# Side-chain replacements in an antibody Fv against an archaeal leucine-rich repeat protein

A leucine ends the chain of the target, a leucine-rich repeat domain-containing protein from an Altiarchaeales archaeon, and both chains of the starting antibody Fv touch it. All structures and effects described here are computed predictions, and real binding may differ.

Target sequence: MKTVSPDDARGLILSGKAPSGLHVEGYLYLHGCTSINSLPEGLHVGGYLYLVGCTSLKSLPEGMHVRGSLYLFKCTSLKRLPYSIHVGGSILCDPELIENLPYEDLPLYMGLKWDNQKTFDKRLEGAL

Starting Fv: VH: EVKLQESGPSLVKPSQTLSLTCSVTGDSITRRGWSWIRQFPGNRLEYMGFVSGRGLIHYNPSLKSRISITRDTSKNQYYLDLNSVTTEDTAVYYCANSSKGYWGQGTTVTVSS VL: DIELTQSPATLSVTPGNSVSISCRASQSLLRSTGKNLLFWYQQKSHESPRLLIKYASTLMSGIPSRFSGSGSGTDFTLSINSVETEDLAVYFCQQYYPLPTTFGGGTKLEIK

This is the structural model for those sequences.
Amino acid sequence: MKTVSPDDARGLILSGKAPSGLHVEGYLYLHGCTSINSLPEGLHVGGYLYLVGCTSLKSLPEGMHVRGSLYLFKCTSLKRLPYSIHVGGSILCDPELIENLPYEDLPLYMGLKWDNQKTFDKRLEGAL
Amino acid sequence: EVKLQESGPSLVKPSQTLSLTCSVTGDSITRRGWSWIRQFPGNRLEYMGFVSGRGLIHYNPSLKSRISITRDTSKNQYYLDLNSVTTEDTAVYYCANSSKGYWGQGTTVTVSS
Amino acid sequence: DIELTQSPATLSVTPGNSVSISCRASQSLLRSTGKNLLFWYQQKSHESPRLLIKYASTLMSGIPSRFSGSGSGTDFTLSINSVETEDLAVYFCQQYYPLPTTFGGGTKLEIK
């Protein structure tokens, strides 16, 4: 049984004690959490996931599932996405994140929705 | 000039694993994505799977857990294993980057007792 | 998965006449940039497919200008003006949006 409230999930993640497969009921707000360098593998968020300003976050975990939208503004250390990421809404991020995704991996992300879809599609067409 | 060449057995018995190699020359397999595509008798084409330049993998859900794609970057090769084959897996197998127009010449694999 | 339906399955034509081949997608292939991720291939007997047209309408280098592509969204057409005997082949459409990429069932062009 791994379903927890947003407050409990925040505490587990900040303390480094979040188990793999952690299921968060509702939205998860981690705005400005500069100490976080990773999230638990298989993290499931039942609503929106806010990671705005997580400047030490270097990667997102494989198997991450966000039922709503994923907010990645000012994630300045984030250079790539996992293949097995599910986002029910849109990914909202600085254009720089899209521009820096590995060119050869772009076909893997063509099913995701982006707040700046045209930026992604232009990069994808160059890759194809 | 980019060239792709399939190699492997032309005859495989039912229930065995079909193993193929794609040898790539003229480009590094780390610089773009590469696919396996097969063509059945009657011309139907089926995408099987994809490996990105960084080694991320996508499989066609129609092949589920029967398919495995791996690579050896030092040999500039990528591989197909298809488990538990049946006569319905008889096809011409291509390695390809189809959106760039790169196709191997294809290798015919017959699955028969 | 996106289904591509090609028609006709077989087409017979006298050299010098023009033909059109239809490809219909079960979902729109149009991206936000205005490009359609739809590709056309020619496959001659005992050969691998040859890419003719990318993005629905962009003719590949080295392909004769008698080939052209048109359409947007879900309806696409490959046209061959003044068919030549060397055009005897099977023609396929392919979508690349999103994975898994899928192909049409093919159209066999026969010369009479």

Binder residues are marked HC (heavy chain) or LC (light chain) and numbered sequentially along each chain. Unmarked residues belong to the target. Each mutant is compared with the parent sequence, the best design up to that point.

## 1. HC Gly53Pro, LC Tyr97Arg and LC Leu99Val

The predicted effect of HC Gly53Pro, LC Tyr97Arg and LC Leu99Val on target engagement is a large reduction. The original residues only graze the target, the glycine at Glu104 and Asp105 and the other two around Met110. The mutant has no reliable pose, and these faint contacts do not explain why.

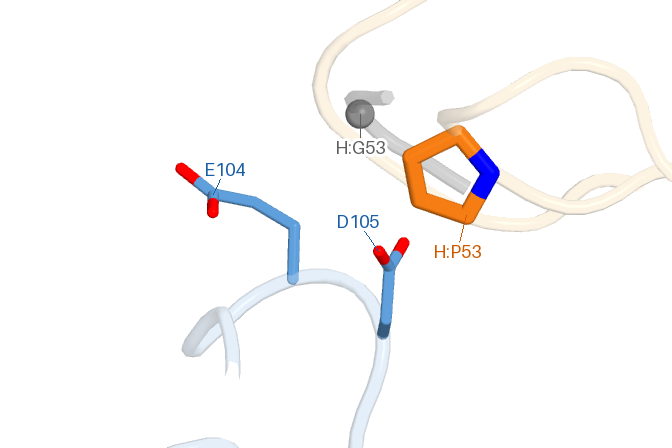
HC Gly53Pro near Glu104 and Asp105, with the old side chain gray, the new one orange and target residues blue. Only one of the repeated predictions is pictured each time, with dashes for its possible hydrogen bonds; some don't hold up in repeat predictions, and the text doesn't count them.

## 2. LC Arg31Thr

Predicted binding after LC Arg31Thr is weaker. In CDR-L1, the arginine forms a salt bridge with Asp121 and a hydrogen bond to the Met110 backbone. Threonine, short and uncharged, probably can make neither, and the complex is no longer modelled with confidence.

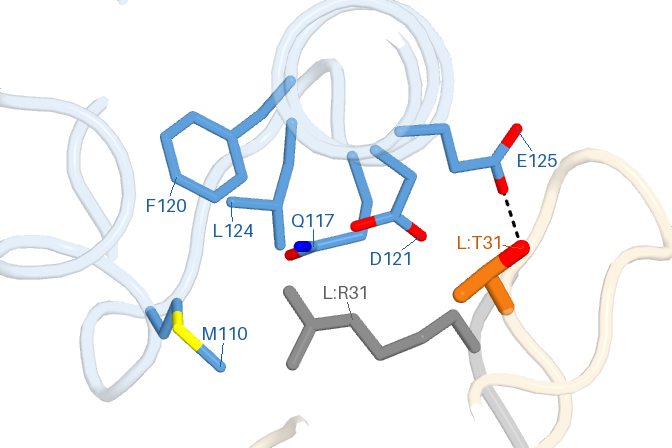
LC Arg31Thr with Met110, Asp121 and Leu124.

## 3. HC Ile57Arg, LC Leu37Val and LC Tyr96Ser

With HC Ile57Arg, LC Leu37Val and LC Tyr96Ser included, the binder is expected to fall far below the parent sequence. The isoleucine only brushes Tyr83, but both LC residues pack against the terminal Leu128, and the tyrosine also covers Met110. No dependable pose emerges, possibly because smaller side chains leave this hydrophobic patch exposed.

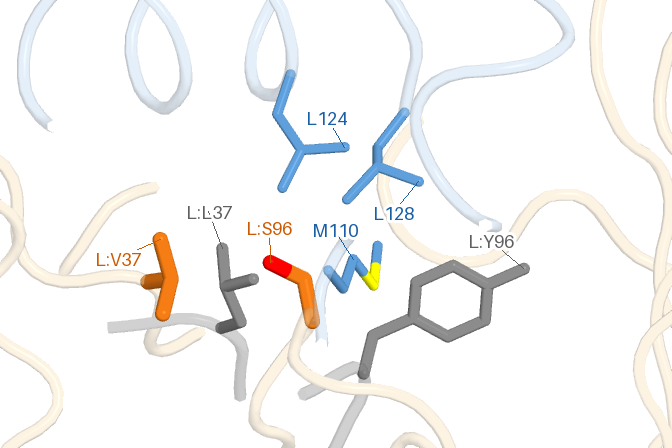
LC Tyr96Ser and LC Leu37Val with Met110, Leu124 and Leu128.

## 4. HC Phe50Gly, LC Tyr55Trp and LC Tyr97Leu

The combination of HC Phe50Gly, LC Tyr55Trp and LC Tyr97Leu is predicted to make little difference. Glycine gives up packing on Pro107 and Leu108, while tryptophan loses a hydrogen bond to the Glu125 backbone but reaches Leu128. The new leucine nestles against Pro107, Met110, Leu124 and Leu128. Gains and losses may cancel, and the parent sequence is retained.

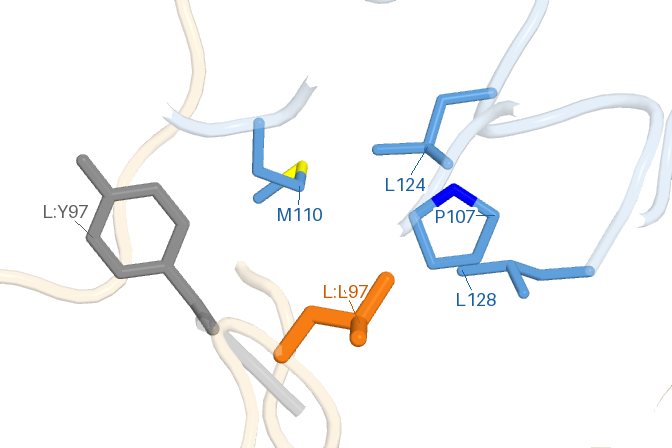
LC Tyr97Leu with Pro107, Met110, Leu124 and Leu128, the old binder overlaid on the new pose.

## 5. HC Gly53Tyr, LC Arg31Lys and LC Ser32Gly

Following HC Gly53Tyr, LC Arg31Lys and LC Ser32Gly, the complex shows severely impaired predicted binding. Lysine keeps the charge but lacks arginine's branched hydrogen-bonding tip, and glycine removes a hydroxyl that bonds to Asp121. Tyrosine adds bulk beside Glu104. The pose is uncertain, and any of the three could be responsible.

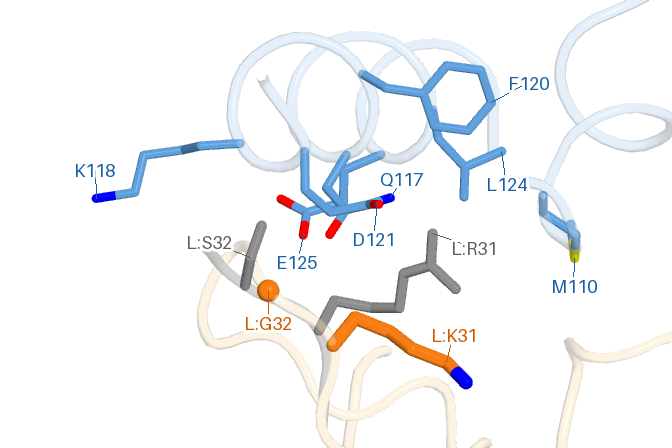
LC Arg31Lys and LC Ser32Gly near Met110, Lys118 and Asp121, overlaid on the earlier pose.

## 6. HC Ser52His and LC Arg31Gln

Against the parent sequence, HC Ser52His with LC Arg31Gln is predicted to bind far more weakly. The serine hydrogen-bonds to Asp105 and the arginine pairs with Asp121, so two acidic anchors are affected at once. Histidine may be too large and glutamine has no charge, although no trustworthy pose confirms either explanation.

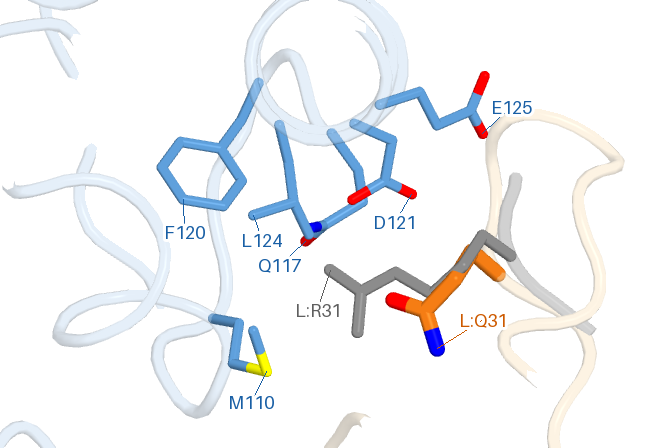
LC Arg31Gln near Met110 and Asp121, overlaid on the earlier pose.

## 7. LC Lys35Asn

The computed effect of LC Lys35Asn on target engagement is a reduction. The lysine lies against Glu125, and without it the binder cannot be placed confidently. Asparagine presumably lacks the reach and positive charge that suit this glutamate.

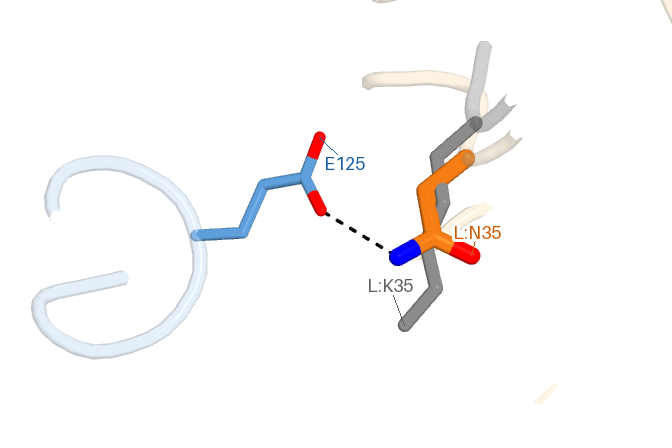
LC Lys35Asn beside Glu125.

## 8. LC Thr33Asp

Modelled binding after LC Thr33Asp is much weaker. The threonine rests on Asp121, Lys122 and Glu125 in a target helix and hydrogen-bonds to Glu125. Aspartate would put a negative charge between two acids, and repulsion may explain the lack of a convincing pose.

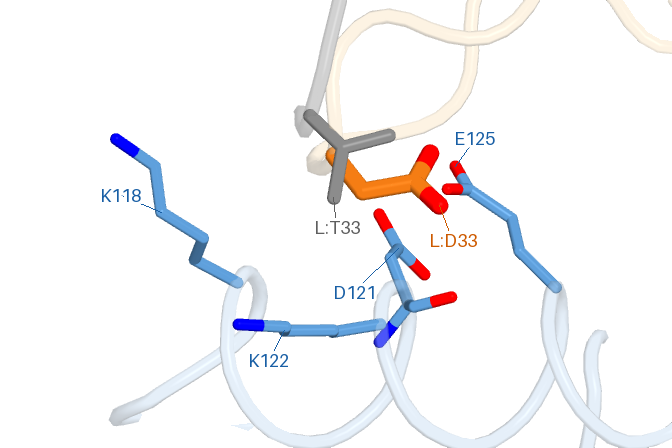
LC Thr33Asp near Asp121, Lys122 and Glu125, overlaid on the earlier pose.

## 9. HC Ser52Arg

As long as it carries HC Ser52Arg, the binder is expected to trail the parent sequence by a wide margin. Arginine might seem a natural partner for Asp105, yet the serine's hydrogen bond gives way to no well-defined pose. Together with mutant 6, this suggests limited room at this CDR-H2 position.

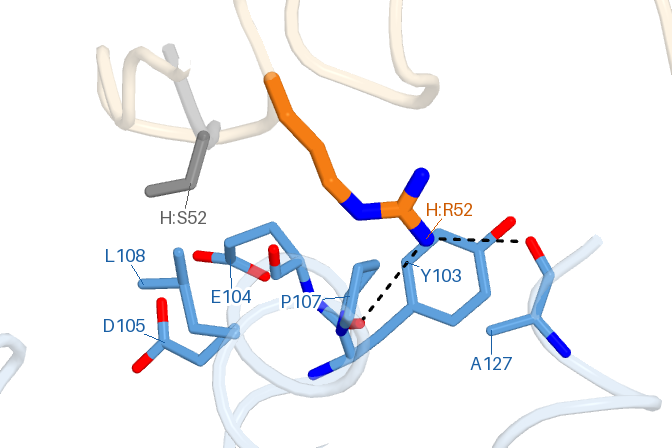
HC Ser52Arg with Asp105, Pro107 and Leu108.

## 10. HC His58Met and LC Tyr55Asn

Pairing HC His58Met with LC Tyr55Asn is predicted to be a major setback. The histidine just reaches Leu108, whereas the CDR-L2 tyrosine packs on Glu125 and bonds to its backbone. The mutant's placement is unresolved. Since mutant 4 tolerates tryptophan here, losing the aromatic ring is a plausible but unisolated cause.

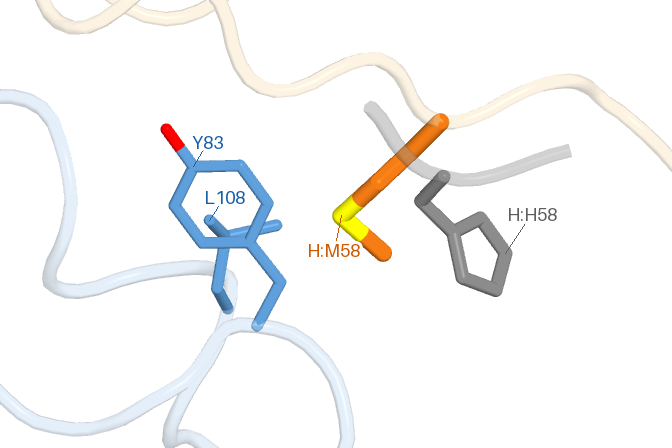
HC His58Met with Tyr83 and Leu108.

## 11. HC Thr30Val, HC Phe50Arg and LC Arg31Pro

Following HC Thr30Val, HC Phe50Arg and LC Arg31Pro, computed binding drops sharply. The threonine has only marginal contact with Glu104. However, arginine brings charge to the position facing nonpolar Pro107 and Leu108, and proline cannot form the Asp121 salt bridge. Either could account for the absence of a credible pose.

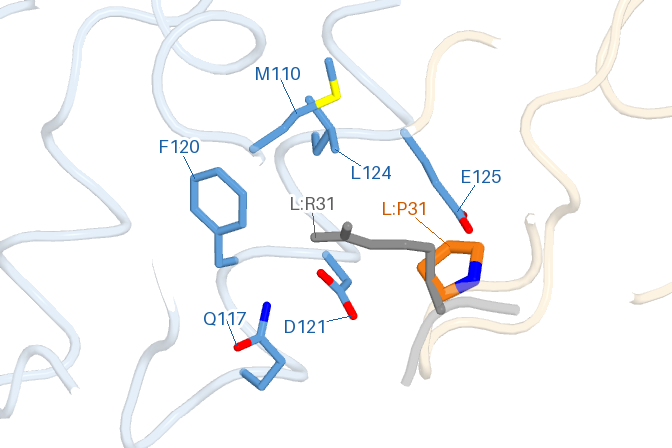
LC Arg31Pro with Met110, Asp121 and Leu124.

## 12. HC Leu56Gly

Relative to the parent sequence, HC Leu56Gly is predicted to bind much more strongly. The leucine packs on Tyr83, Asp105 and Leu108, while glycine only skims Tyr83 and Leu108. Elsewhere, LC Leu99 settles onto Met110. Contacts alone hardly explain the gain, but glycine may relieve crowding or ease the CDR-H2 turn. This mutant becomes the parent sequence.

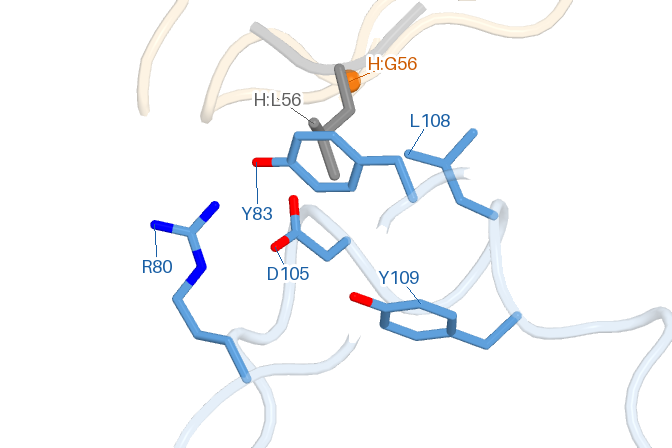
HC Leu56Gly with Tyr83, Asp105 and Leu108.

## 13. HC Arg54Asn, LC Tyr96Ser and LC Tyr97Glu

The modelled effect of HC Arg54Asn, LC Tyr96Ser and LC Tyr97Glu on target engagement is a steep decline. Asparagine removes a positive charge near Arg80 and bonds to Asp105 and, through its backbone, Tyr83. However, serine loses the packing on Leu128 and most contact with Met110, which now meets a charged glutamate. LC Tyr55 also loses its Glu125 backbone bond. The LC changes probably outweigh any HC benefit.

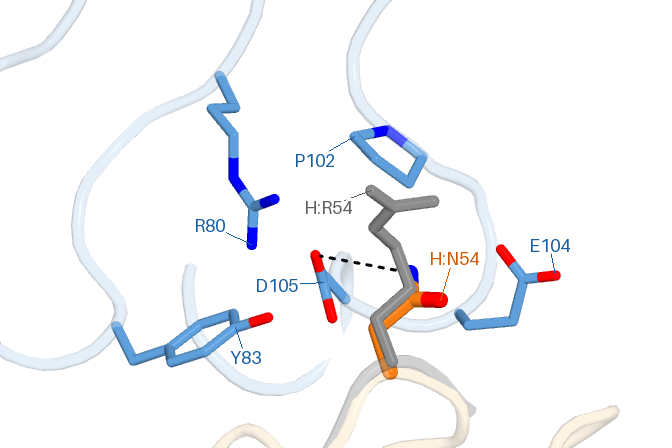
HC Arg54Asn with Arg80, Tyr83 and Asp105.

## 14. LC Tyr96Phe

Predicted binding after LC Tyr96Phe is about the same. Phenylalanine keeps the packing on Leu128, though not on Met110. Both mutants with serine here fare poorly, so the ring appears to matter more than the hydroxyl. The parent sequence keeps its tyrosine.

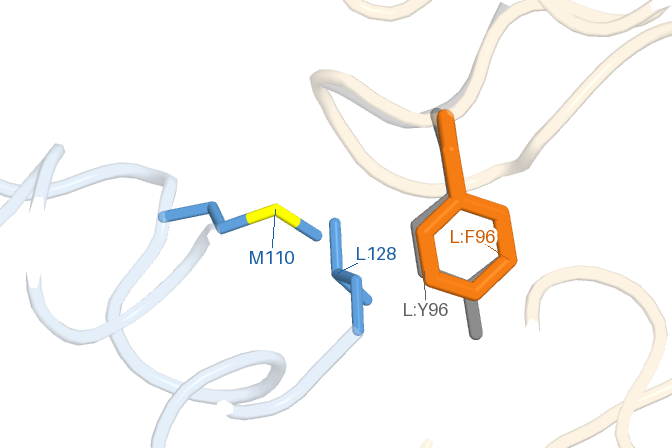
LC Tyr96Phe with Met110 and Leu128.

## 15. HC Arg54Ser and LC Leu37Tyr

With HC Arg54Ser and LC Leu37Tyr included, the binder is expected to outperform the parent sequence. Serine removes the like charge near Arg80 and hydrogen-bonds to Glu104, Asp105 and, through its backbone, Tyr83. Tyrosine extends the packing from Leu128 to Leu124, although LC Tyr55 loses its Glu125 backbone bond. Either replacement could drive the gain, and both are carried forward.

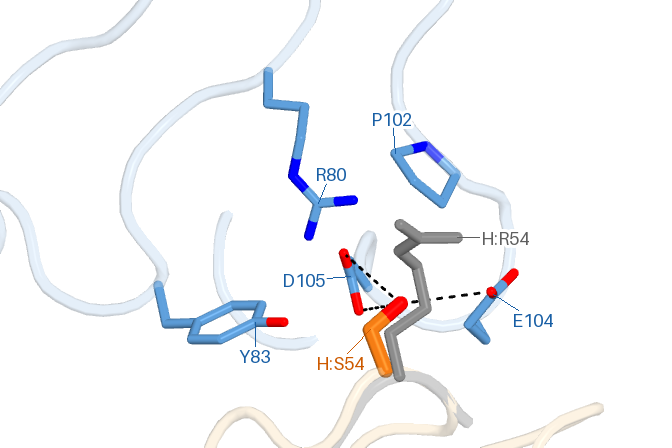
HC Arg54Ser with Arg80, Tyr83, Glu104 and Asp105.

## 16. HC Ser54Gly and LC Leu99Gln

HC Ser54Gly with LC Leu99Gln is likely neutral for predicted binding. Glycine bonds to Tyr83 and Asp105 through its backbone, and neighboring HC Gly53 picks up Glu104, apparently compensating for the lost hydroxyl. Glutamine stays on Met110 and adds a bond to the Pro107 backbone, while LC Ser32 loses contact with Gln117 and Lys118. Neither replacement is kept.

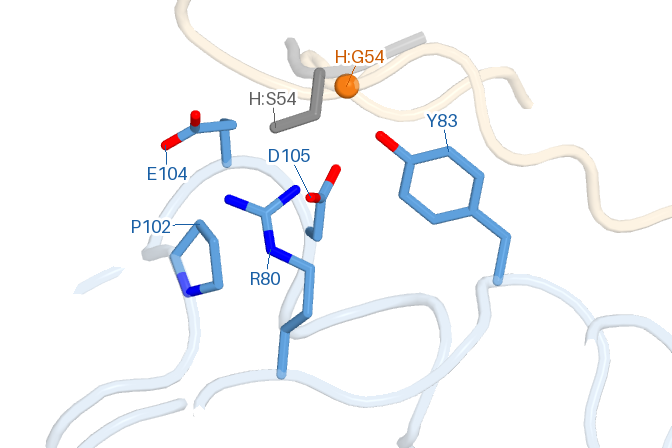
HC Ser54Gly with Tyr83, Glu104 and Asp105.

## 17. HC Lys100Arg, LC Pro98Glu and LC Leu99Phe

Following HC Lys100Arg, LC Pro98Glu and LC Leu99Phe, the complex shows improved predicted binding. In CDR-H3, arginine trades lysine's bond to the Leu128 backbone for bonds to the Gly126 and Ala127 backbones, while still packing on Leu128. Phenylalanine spreads from Met110 onto Pro107 and Leu108, and glutamate, like proline, remains peripheral. LC Tyr55 regains its Glu125 bond. The individual contributions are not separated, and all three replacements are kept.

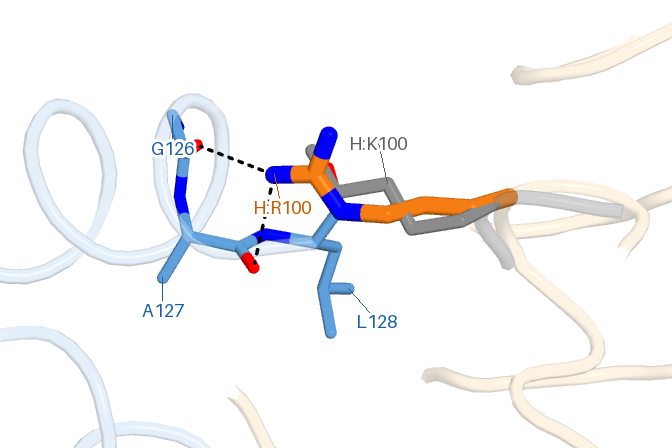
HC Lys100Arg with Gly126, Ala127 and Leu128.

## What the predictions favor

Mutant 17 is the best design overall, with a confidently modelled interface and much stronger predicted binding than the start. It carries HC Arg54Ser, Leu56Gly and Lys100Arg, and LC Leu37Tyr, Pro98Glu and Leu99Phe.

Final Fv: VH: EVKLQESGPSLVKPSQTLSLTCSVTGDSITRRGWSWIRQFPGNRLEYMGFVSGSGGIHYNPSLKSRISITRDTSKNQYYLDLNSVTTEDTAVYYCANSSRGYWGQGTTVTVSS VL: DIELTQSPATLSVTPGNSVSISCRASQSLLRSTGKNYLFWYQQKSHESPRLLIKYASTLMSGIPSRFSGSGSGTDFTLSINSVETEDLAVYFCQQYYEFPTTFGGGTKLEIK

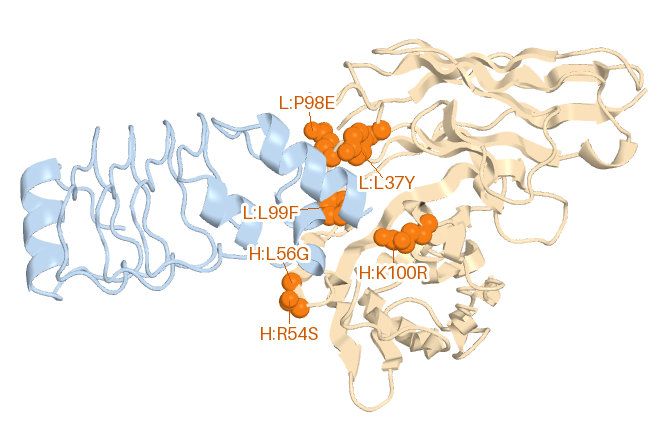
The final complex, with the target pale blue, the binder pale orange and side chains that differ from the start as orange spheres.

At Asp121 and Glu125, the predictions favor basic and hydroxyl-bearing partners: LC Arg31, Ser32, Thr33 and Lys35, with LC Tyr55 bonding to the backbone. Every mutant that replaces LC Arg31 falls behind.

Over Pro107, Leu108, Met110, Leu124 and Leu128, they favor broad hydrophobic coverage, supplied by aromatic rings at HC 50 and LC 37, 96 and 99. HC Arg100 adds hydrogen bonds to the target's terminal backbone.

Near Tyr83, Glu104 and Asp105, they favor a compact CDR-H2, with serine at HC 52, serine or glycine at HC 54 and glycine at HC 56, the only replacement shown to help on its own.

The changes to avoid are bulk at HC 52, negative charge at LC 33, loss of the basic side chains at LC 31 and 35 and, less certainly, loss of the rings at LC 55 and 96.